The target is an HMA domain-containing protein from Bacteria, and the sequence shown may be one domain of it: MFGNQKVTLQIEGMSCQHCVQTVTEALKSLAGVRSVKVDLSQDQAVVKFAAKQVEVSQMKDTVNQAGFQFVGSE
The starting binder, a 94-residue minibinder, was the first template: SEYESKKEIKLMLADYVEEAKGMNPELAKFFSDMANIVMKVSLREFIYITRDKMMGLSKSNKAIVYKVFTNLIPDDPEDLKLAKKLLGEAVLSQ

The two are predicted to dock like this:
């Protein structure tokens, strides 16, 4: 199947818009990430990505290293 | 913003060009042409142009484009509804 995939990450510890910006920039720094939309009210980030270049495990590591808790993905 | 959405679309189209290269020349050309257009027109115009250019594709490639583009368009209900309608028309054409 062609194309980018979409995943919703559950992330705890995002308490403000500064946190949103931090998570967004961190995830966008991964090669292959094309779009990040954070919904602070639902503790979620929706990521569109090139599956050949990046895996969800790398997103997990990135979120954790940025100081937030990666809880799961769907 | 529409500008950011179109930039994201262009990046994803470049991914699709690389995926189709050497395996599906018709799709590679189609995605490349659309990537060269996306920043020059409104998102709404882009959807209409996509429908029109799909008319020239094989039936199997029309189906691929439909699926790819319905995942490509931003999650705005009106834009997604328009894309599904117009690109669906192209899929059903001969």
């Amino acid at each position: 199947m062609f194309g980018n995939q979409k995943v919703t990450l559950q992330i705890e510890g995002m308490s403000c818009q500064h946190c949103v910006q931090t998570v967004t920039e961190a995830l966008k720094s991964l090669a292959g990430v094309r779009s990040v939309k954070v919904d602070l009210s639902q503790d979620q980030a929706v990521v569109k990505f090139a599956a050949k270049q990046v895996e969800v495990s790398q997103m997990k590591d990135t979120v954790n290293q940025a100081g937030f808790q990666f809880v799961g993905s769907e | 913003s529409e500008y950011e959405s179109k930039k994201e679309i262009k990046l994803m189209l470049a991914d699709y060009v690389e995926e189709a290269k050497g395996m599906n020349p018709e799709l590679a050309k189609f995605f490349s042409d659309m990537a060269n257009i996306v920043m020059k027109v409104s998102l709404r115009e882009f959807i209409y142009i996509t429908r029109d250019k799909m008319m020239g594709l094989s039936k199997s490639n029309k189906a691929i484009v439909y699926k790819v583009f319905t995942n490509l368009i931003p999650d705005d209900p009106e834009d997604l509804k328009l894309a599904k309608k117009l690109l669906g028309e192209a899929v059903l054409s001969q």
Nothing here was measured: the structures are models, and each effect on binding is a computational call that rests on how a structure prediction model scored the interface.

The first variant combined E8R + E19D, both on the binder's first helix. Together they were predicted to be deleterious, so the template stayed as it was. In the template, Glu8 hydrogen-bonded to and packed against the target's Ser35 and formed a salt bridge with its Lys37. Glu19 lay against the target's Phe2 and hydrogen-bonded to the backbone of Gly3. The variant's complex was not modelled with confidence, so no new contacts can be read. A likely problem is that E8R put a positive charge where the binder had been pairing with a lysine, but E19D changed at the same time, and the pair can't be separated.

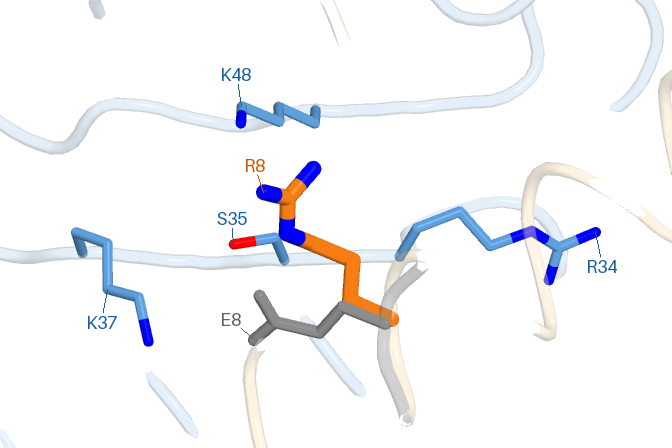
E8R laid onto the earlier design's pose, with the target's Arg34, Ser35, Lys37 and Lys48; the old side chain is gray, the new one orange and the target's residues blue. Each close-up shows one of several predicted models, with close polar atoms joined by dashes; the text counts only contacts that most of the models share.

Next came Y16D + V68A, one swap on the first helix and one on the fourth. The pair was predicted to be beneficial and became the new template. Tyr16 had packed on the target's Gly3 and hydrogen-bonded to Asn4. Asp16 instead packed on Phe2 and hydrogen-bonded to the backbone of both Gly3 and Asn4. Val68 had touched Phe2, while Ala68 made no steady contact in this model. Elsewhere, the binder's Ile73 gained a backbone hydrogen bond to Lys48, Asp75 gained a salt bridge with Lys6, and Leu11 lost its packing on Arg34. A small, polar acid may suit exposed backbone better than a bulky ring does, though the two swaps share the credit.

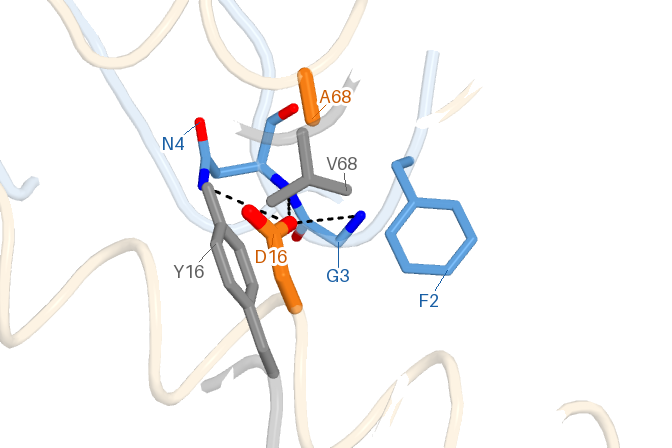
Y16D and V68A beside the target's Phe2, Gly3 and Asn4.

The following variant was R44K + D75E. It was predicted to be beneficial and was carried forward as the template. Residue 44, on the third helix, had no steady contact with the target before or after, and the swap kept its positive charge. Residue 75 sits in a loop near the binder's C-terminal end. Asp75 had formed a salt bridge with the target's Lys6, and Glu75 paired with both Lys6 and Lys48. The longer acid probably reached the second lysine more easily, but this variant alone doesn't show which swap mattered.

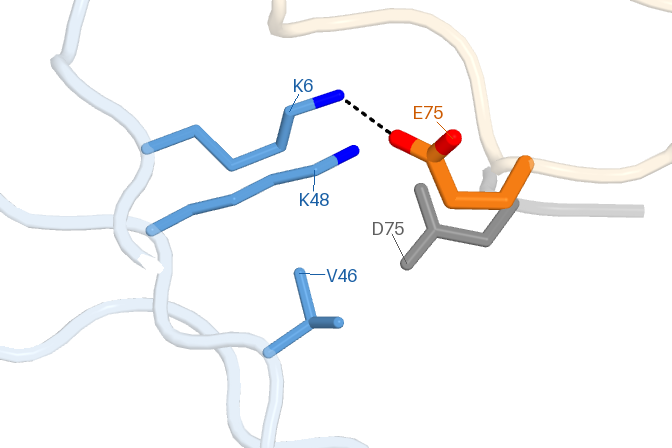
D75E near the target's Lys6, Val46 and Lys48.

E19Y was tried alone, and was predicted to be strongly deleterious. The template was kept. By now Glu19 was doing several jobs: it hydrogen-bonded to the backbone of the target's Met1, packed on Met1 and Phe2, and formed a salt bridge with Lys52. Tyr19 still packed on Met1 and Phe2, and added Gly3, but the hydrogen bond and the salt bridge were gone. The binder's Ala20 and Asp16 also lost their packing on Phe2, and Glu8 lost its salt bridge with Lys37. The likely reason is the missing negative charge, which a tyrosine's larger surface did not replace.

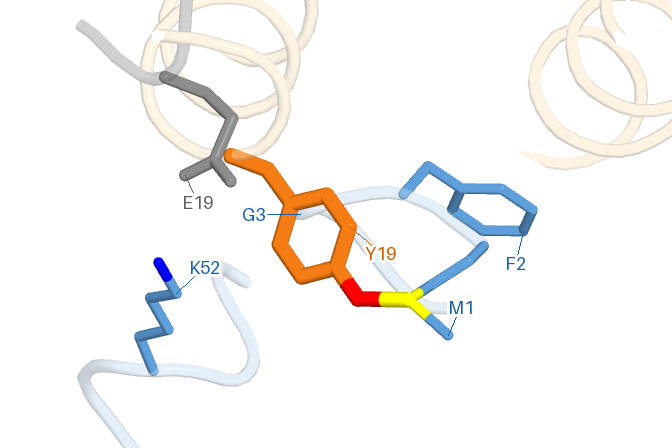
E19Y with the target's Met1, Phe2, Gly3 and Lys52.

A20I + I73V paired a first-helix swap with one in the C-terminal loop. The combination was predicted to be strongly deleterious, and the template did not change. Ala20 had packed on the target's Phe2, and Ile73 had made a hydrogen bond to Lys48 through its own backbone. Neither new residue was placed confidently. Isoleucine is much bulkier than alanine and may have crowded the space around Phe2, but this variant cannot say which swap did the harm.

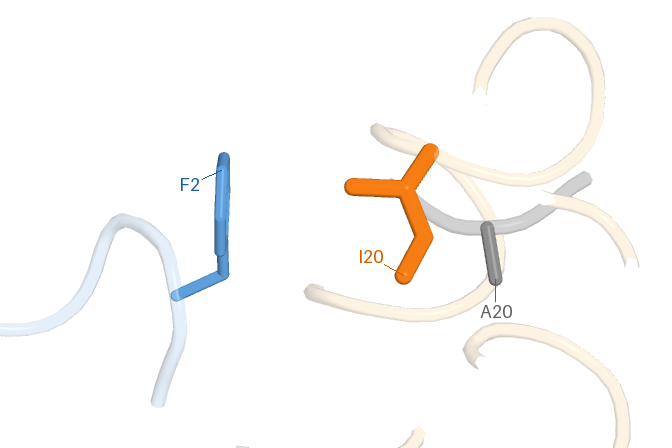
A20I beside the target's Phe2.

E75A returned to the loop position, this time with no other swap. It was predicted to be strongly deleterious, leaving the template in place. Glu75 had bridged the target's Lys6 and Lys48; Ala75 made no steady contact with the target. The binder's Asp15 picked up some packing on Asn4, which evidently did not make up the difference. Losing a negative charge that faced two lysines is the simplest explanation.

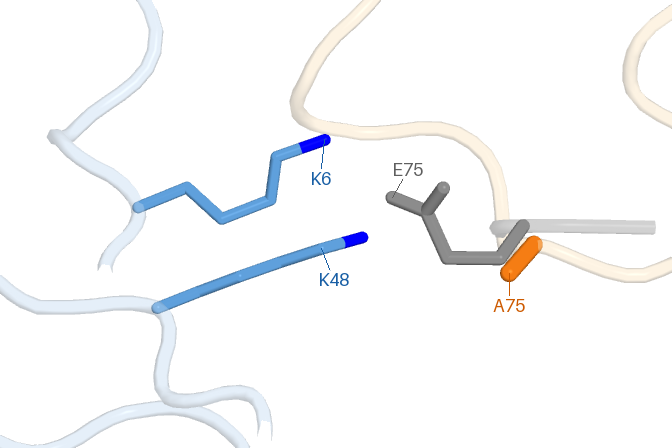
E75A near the target's Lys6 and Lys48.

D16V put a hydrophobic side chain at position 16 of the first helix. It was predicted to be strongly deleterious, and the template stood. Asp16 had packed on the target's Phe2 and hydrogen-bonded to the backbone of Gly3. Val16 kept the packing, but valine has no polar group to make that hydrogen bond. Neighboring Glu19 shifted too: it now hydrogen-bonded to the backbone of Gly3, and gave up its contacts with Met1 and its salt bridge with Lys52. The loss probably reflects missing polarity at position 16, along with the disturbance to Glu19.

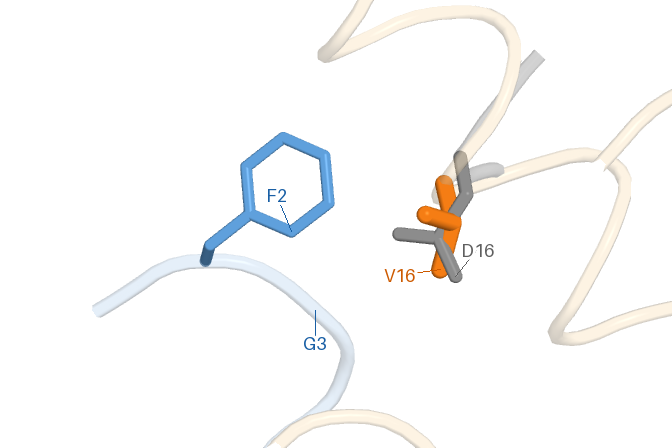
D16V with the target's Phe2 and Gly3.

A20I was then modelled by itself. It was predicted to be strongly deleterious, so the template was unchanged. As before, Ala20's packing on the target's Phe2 had no confidently modelled replacement. This result shows that the isoleucine is enough to cause a large predicted loss without I73V, and its extra bulk remains the likeliest reason. What I73V does on its own is still unknown.

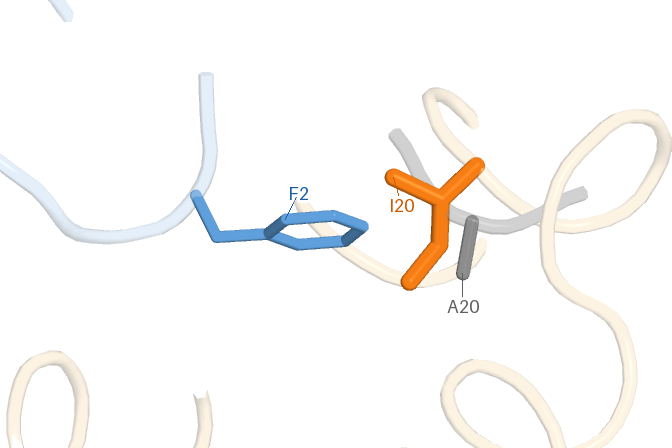
A20I laid onto the earlier design's pose, beside the target's Phe2.

L11R + L27Y changed one leucine on the first helix and one on the second. Together they were predicted to be strongly deleterious, and the template was retained. Leu11 made only slight contact with the target's Arg34, whereas Leu27 packed on Phe2. No reliable pose came out for either replacement. Arg11 would bring a positive charge toward another arginine, and Tyr27 would place a larger, more polar ring by Phe2. Either could plausibly hurt, and the variant does not tell them apart.

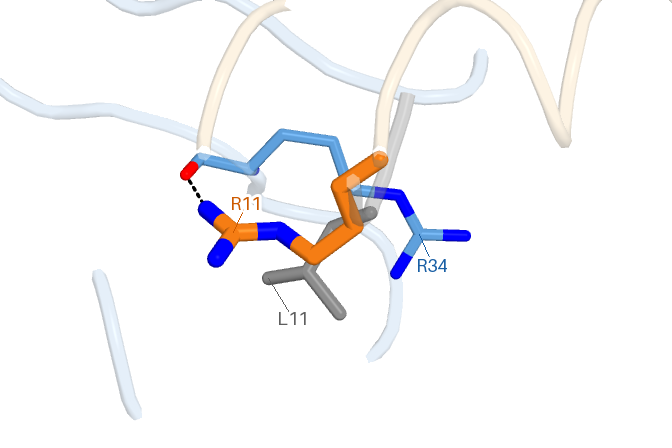
L11R near the target's Arg34.

D16L tested a second hydrophobic residue at position 16. It was predicted to be strongly deleterious, and the template remained. Leu16 packed on both Phe2 and Gly3 of the target, one more packing contact than Asp16 had made, yet the hydrogen bond to the backbone of Gly3 was lost. Glu19 moved just as it had with valine, leaving Met1 and Lys52. Since a larger hydrophobic side chain fared no better than a smaller one, polarity seems to count for more here than added greasy surface.

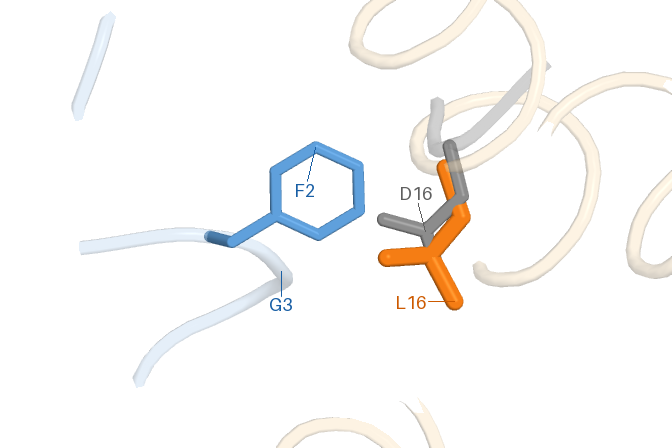
D16L with the target's Phe2 and Gly3.

E75D shortened the loop acid while keeping its charge. It was predicted to be neutral, and the template was not replaced. Asp75 held its salt bridge with the target's Lys6 but lost the one with Lys48, while the binder's Asn71 gained packing on Lys6. Set beside E75A, this suggests that the negative charge matters more than the exact length of the side chain. It also leaves open how much D75E had contributed when it arrived with R44K.

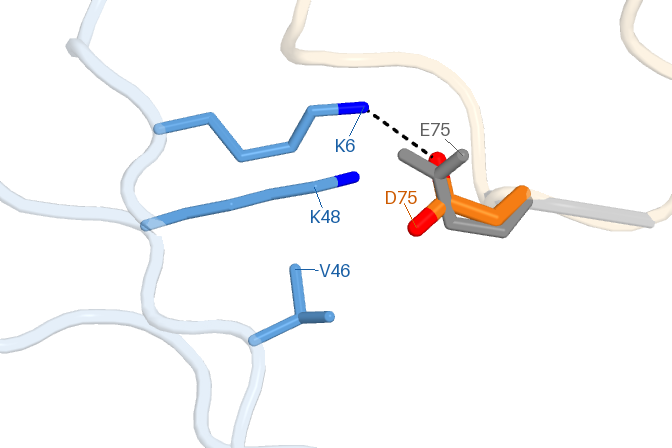
E75D near the target's Lys6, Val46 and Lys48.

E8F + I64V joined a first-helix swap to one on the fourth helix. The pair was predicted to be strongly deleterious, with no change of template. Glu8 had hydrogen-bonded to and packed on the target's Ser35 and paired with Lys37, while Ile64 had packed on Phe2. Neither replacement had a trustworthy pose. Phenylalanine cannot offer the charge that glutamate gave Lys37, which may be the larger fault, though trimming Ile64 to valine could have cost some packing as well.

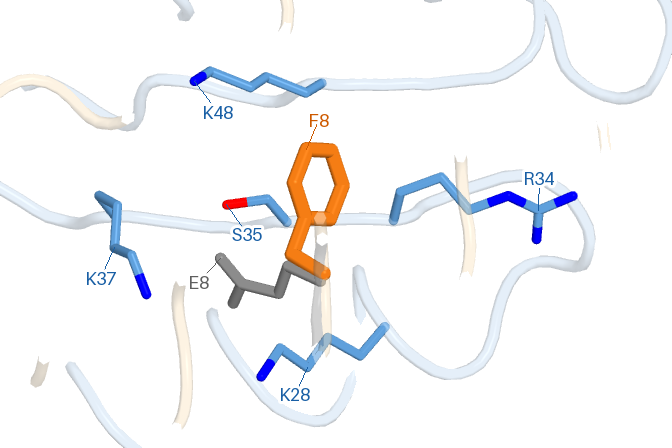
E8F laid onto the earlier design's pose, with the target's Lys28, Arg34, Ser35, Lys37 and Lys48.

E8D + E75A shortened one acid and removed another. It was predicted to be strongly deleterious, so the template held. Asp8 kept its hydrogen bond to and packing on the target's Ser35, but its salt bridge moved from Lys37 to Lys28. Ala75 again had no steady contact, giving up Lys6 and Lys48. E75A alone had already brought a large predicted loss, which could account for this one, so E8D itself remains unjudged.

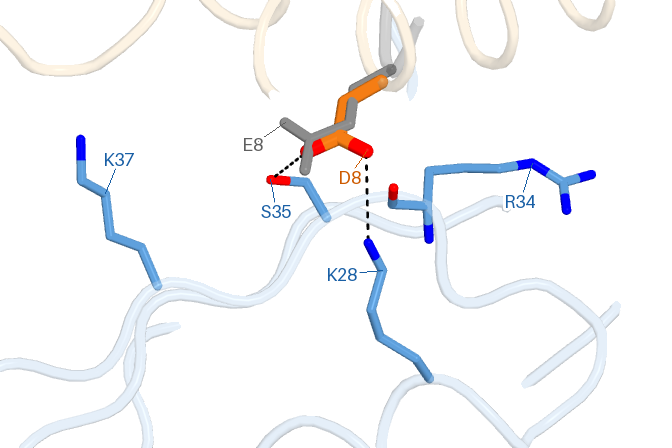
E8D with the target's Lys28, Arg34, Ser35 and Lys37.

A68L + E75Q altered the fourth helix and the C-terminal loop together. The variant was predicted to be strongly deleterious, and the template was kept. Ala68 had packed on the target's Phe2 in this template, and Glu75 had bridged Lys6 and Lys48. Neither new side chain was modelled with confidence. Glutamine is close to glutamate in size but carries no charge, so it cannot form those salt bridges; leucine may also have been too large beside Phe2. The two effects cannot be divided.

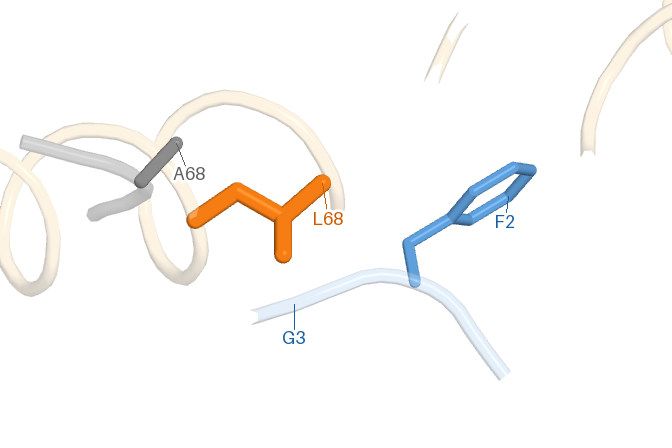
A68L beside the target's Phe2 and Gly3.

A20W + P74D placed a large aromatic on the first helix and a new acid in the loop. The combination was predicted to be strongly deleterious, and the template stayed put. Trp20 packed on the target's Met1 instead of Phe2, and the binder's Asp16 and Leu27 lost their packing on Phe2 too. Meanwhile Asp74, replacing a proline that had hardly met Lys48, formed salt bridges with Lys6 and Lys48, and Glu75 turned to Lys37. The added charge pairs did not rescue the variant, perhaps because tryptophan's bulk upset the packing around Phe2.

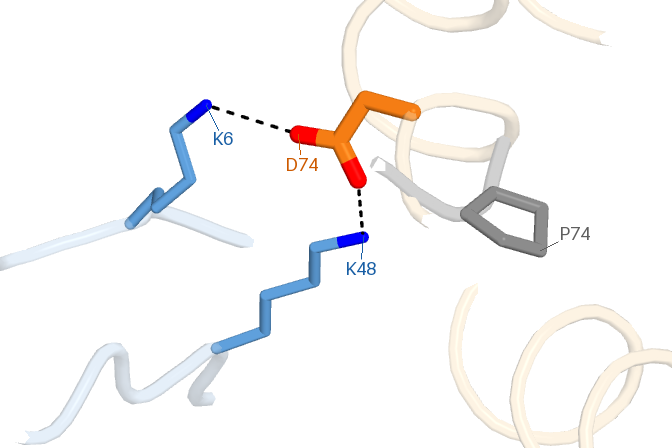
P74D near the target's Lys6 and Lys48.

T50S was a single swap on the third helix, well away from the target. It was predicted to be beneficial and became the template. Neither Thr50 nor Ser50 made steady contact with the target, and the only gain listed at the interface was the binder's Asn71 packing on Lys6. That same contact had appeared with the neutral E75D, so it is a weak explanation. The contacts don't really account for this gain.

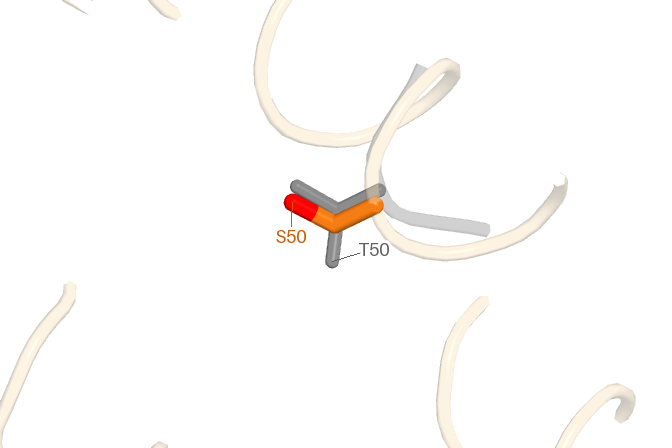
T50S on the binder's third helix, with no target residue close enough to be drawn.

T50S completed the best design of the run, which carries Y16D, V68A, R44K, D75E and T50S and is predicted to be far better than the starting binder: SEYESKKEIKLMLADDVEEAKGMNPELAKFFSDMANIVMKVSLKEFIYISRDKMMGLSKSNKAIVYKAFTNLIPEDPEDLKLAKKLLGEAVLSQ

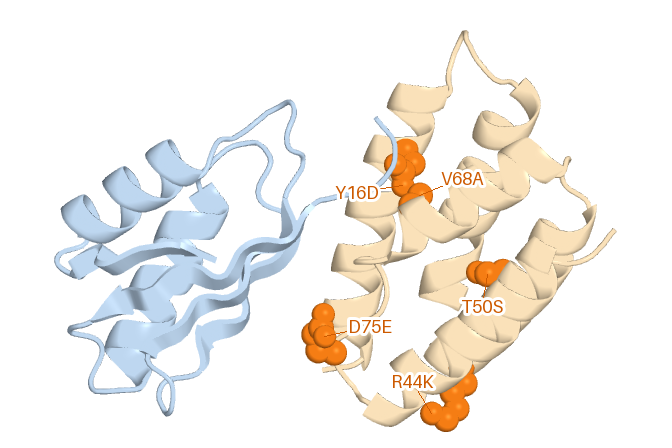
The whole final complex, with the target in pale blue, the binder in pale orange and the side chains that differ from the start as orange spheres.

What the predictions favor is a binder that holds the target's Phe2 in a close-fitting pocket and surrounds it with acids. In the final model, Ala20, Met23, Leu27, Phe31, Ile64 and Ala68 of the binder all pack on Phe2. Position 20 wants to stay small: isoleucine was strongly deleterious by itself, and tryptophan did badly in company with P74D. Position 68 may also favor alanine, and positions 27 and 64 their leucine and isoleucine, but those swaps were only tested alongside others.

Beside the pocket, position 16 favors aspartate, which hydrogen-bonds to the backbone of the target's Gly3. Valine and leucine each failed there alone, even though both still packed on Phe2. Position 19 favors glutamate, which reaches Met1, Phe2 and Lys52 at once; tyrosine kept the packing but lost the charge.

The rest of the target's surface here is rich in positive charge, and it calls for negative partners. Position 75 needs an acid facing Lys6 and Lys48: aspartate and glutamate were predicted to be about equal, while alanine was strongly deleterious. Glutamine also looks doubtful, though it was tested only with A68L. Glutamate at position 8 serves Ser35, and arginine or phenylalanine there appeared in losing pairs. In the final model, Asp15 pairs with Arg34 and Glu4 with Lys28, but neither position was varied.

The things to avoid are bulk pushed against Phe2, hydrophobic swaps for the acids that hold the target's backbone and lysines, and positive charge facing its lysines and arginine. New salt bridges are not enough if the Phe2 pocket is disturbed. Finally, swaps away from the interface can still matter, as T50S suggests, even when the contacts give no clear reason.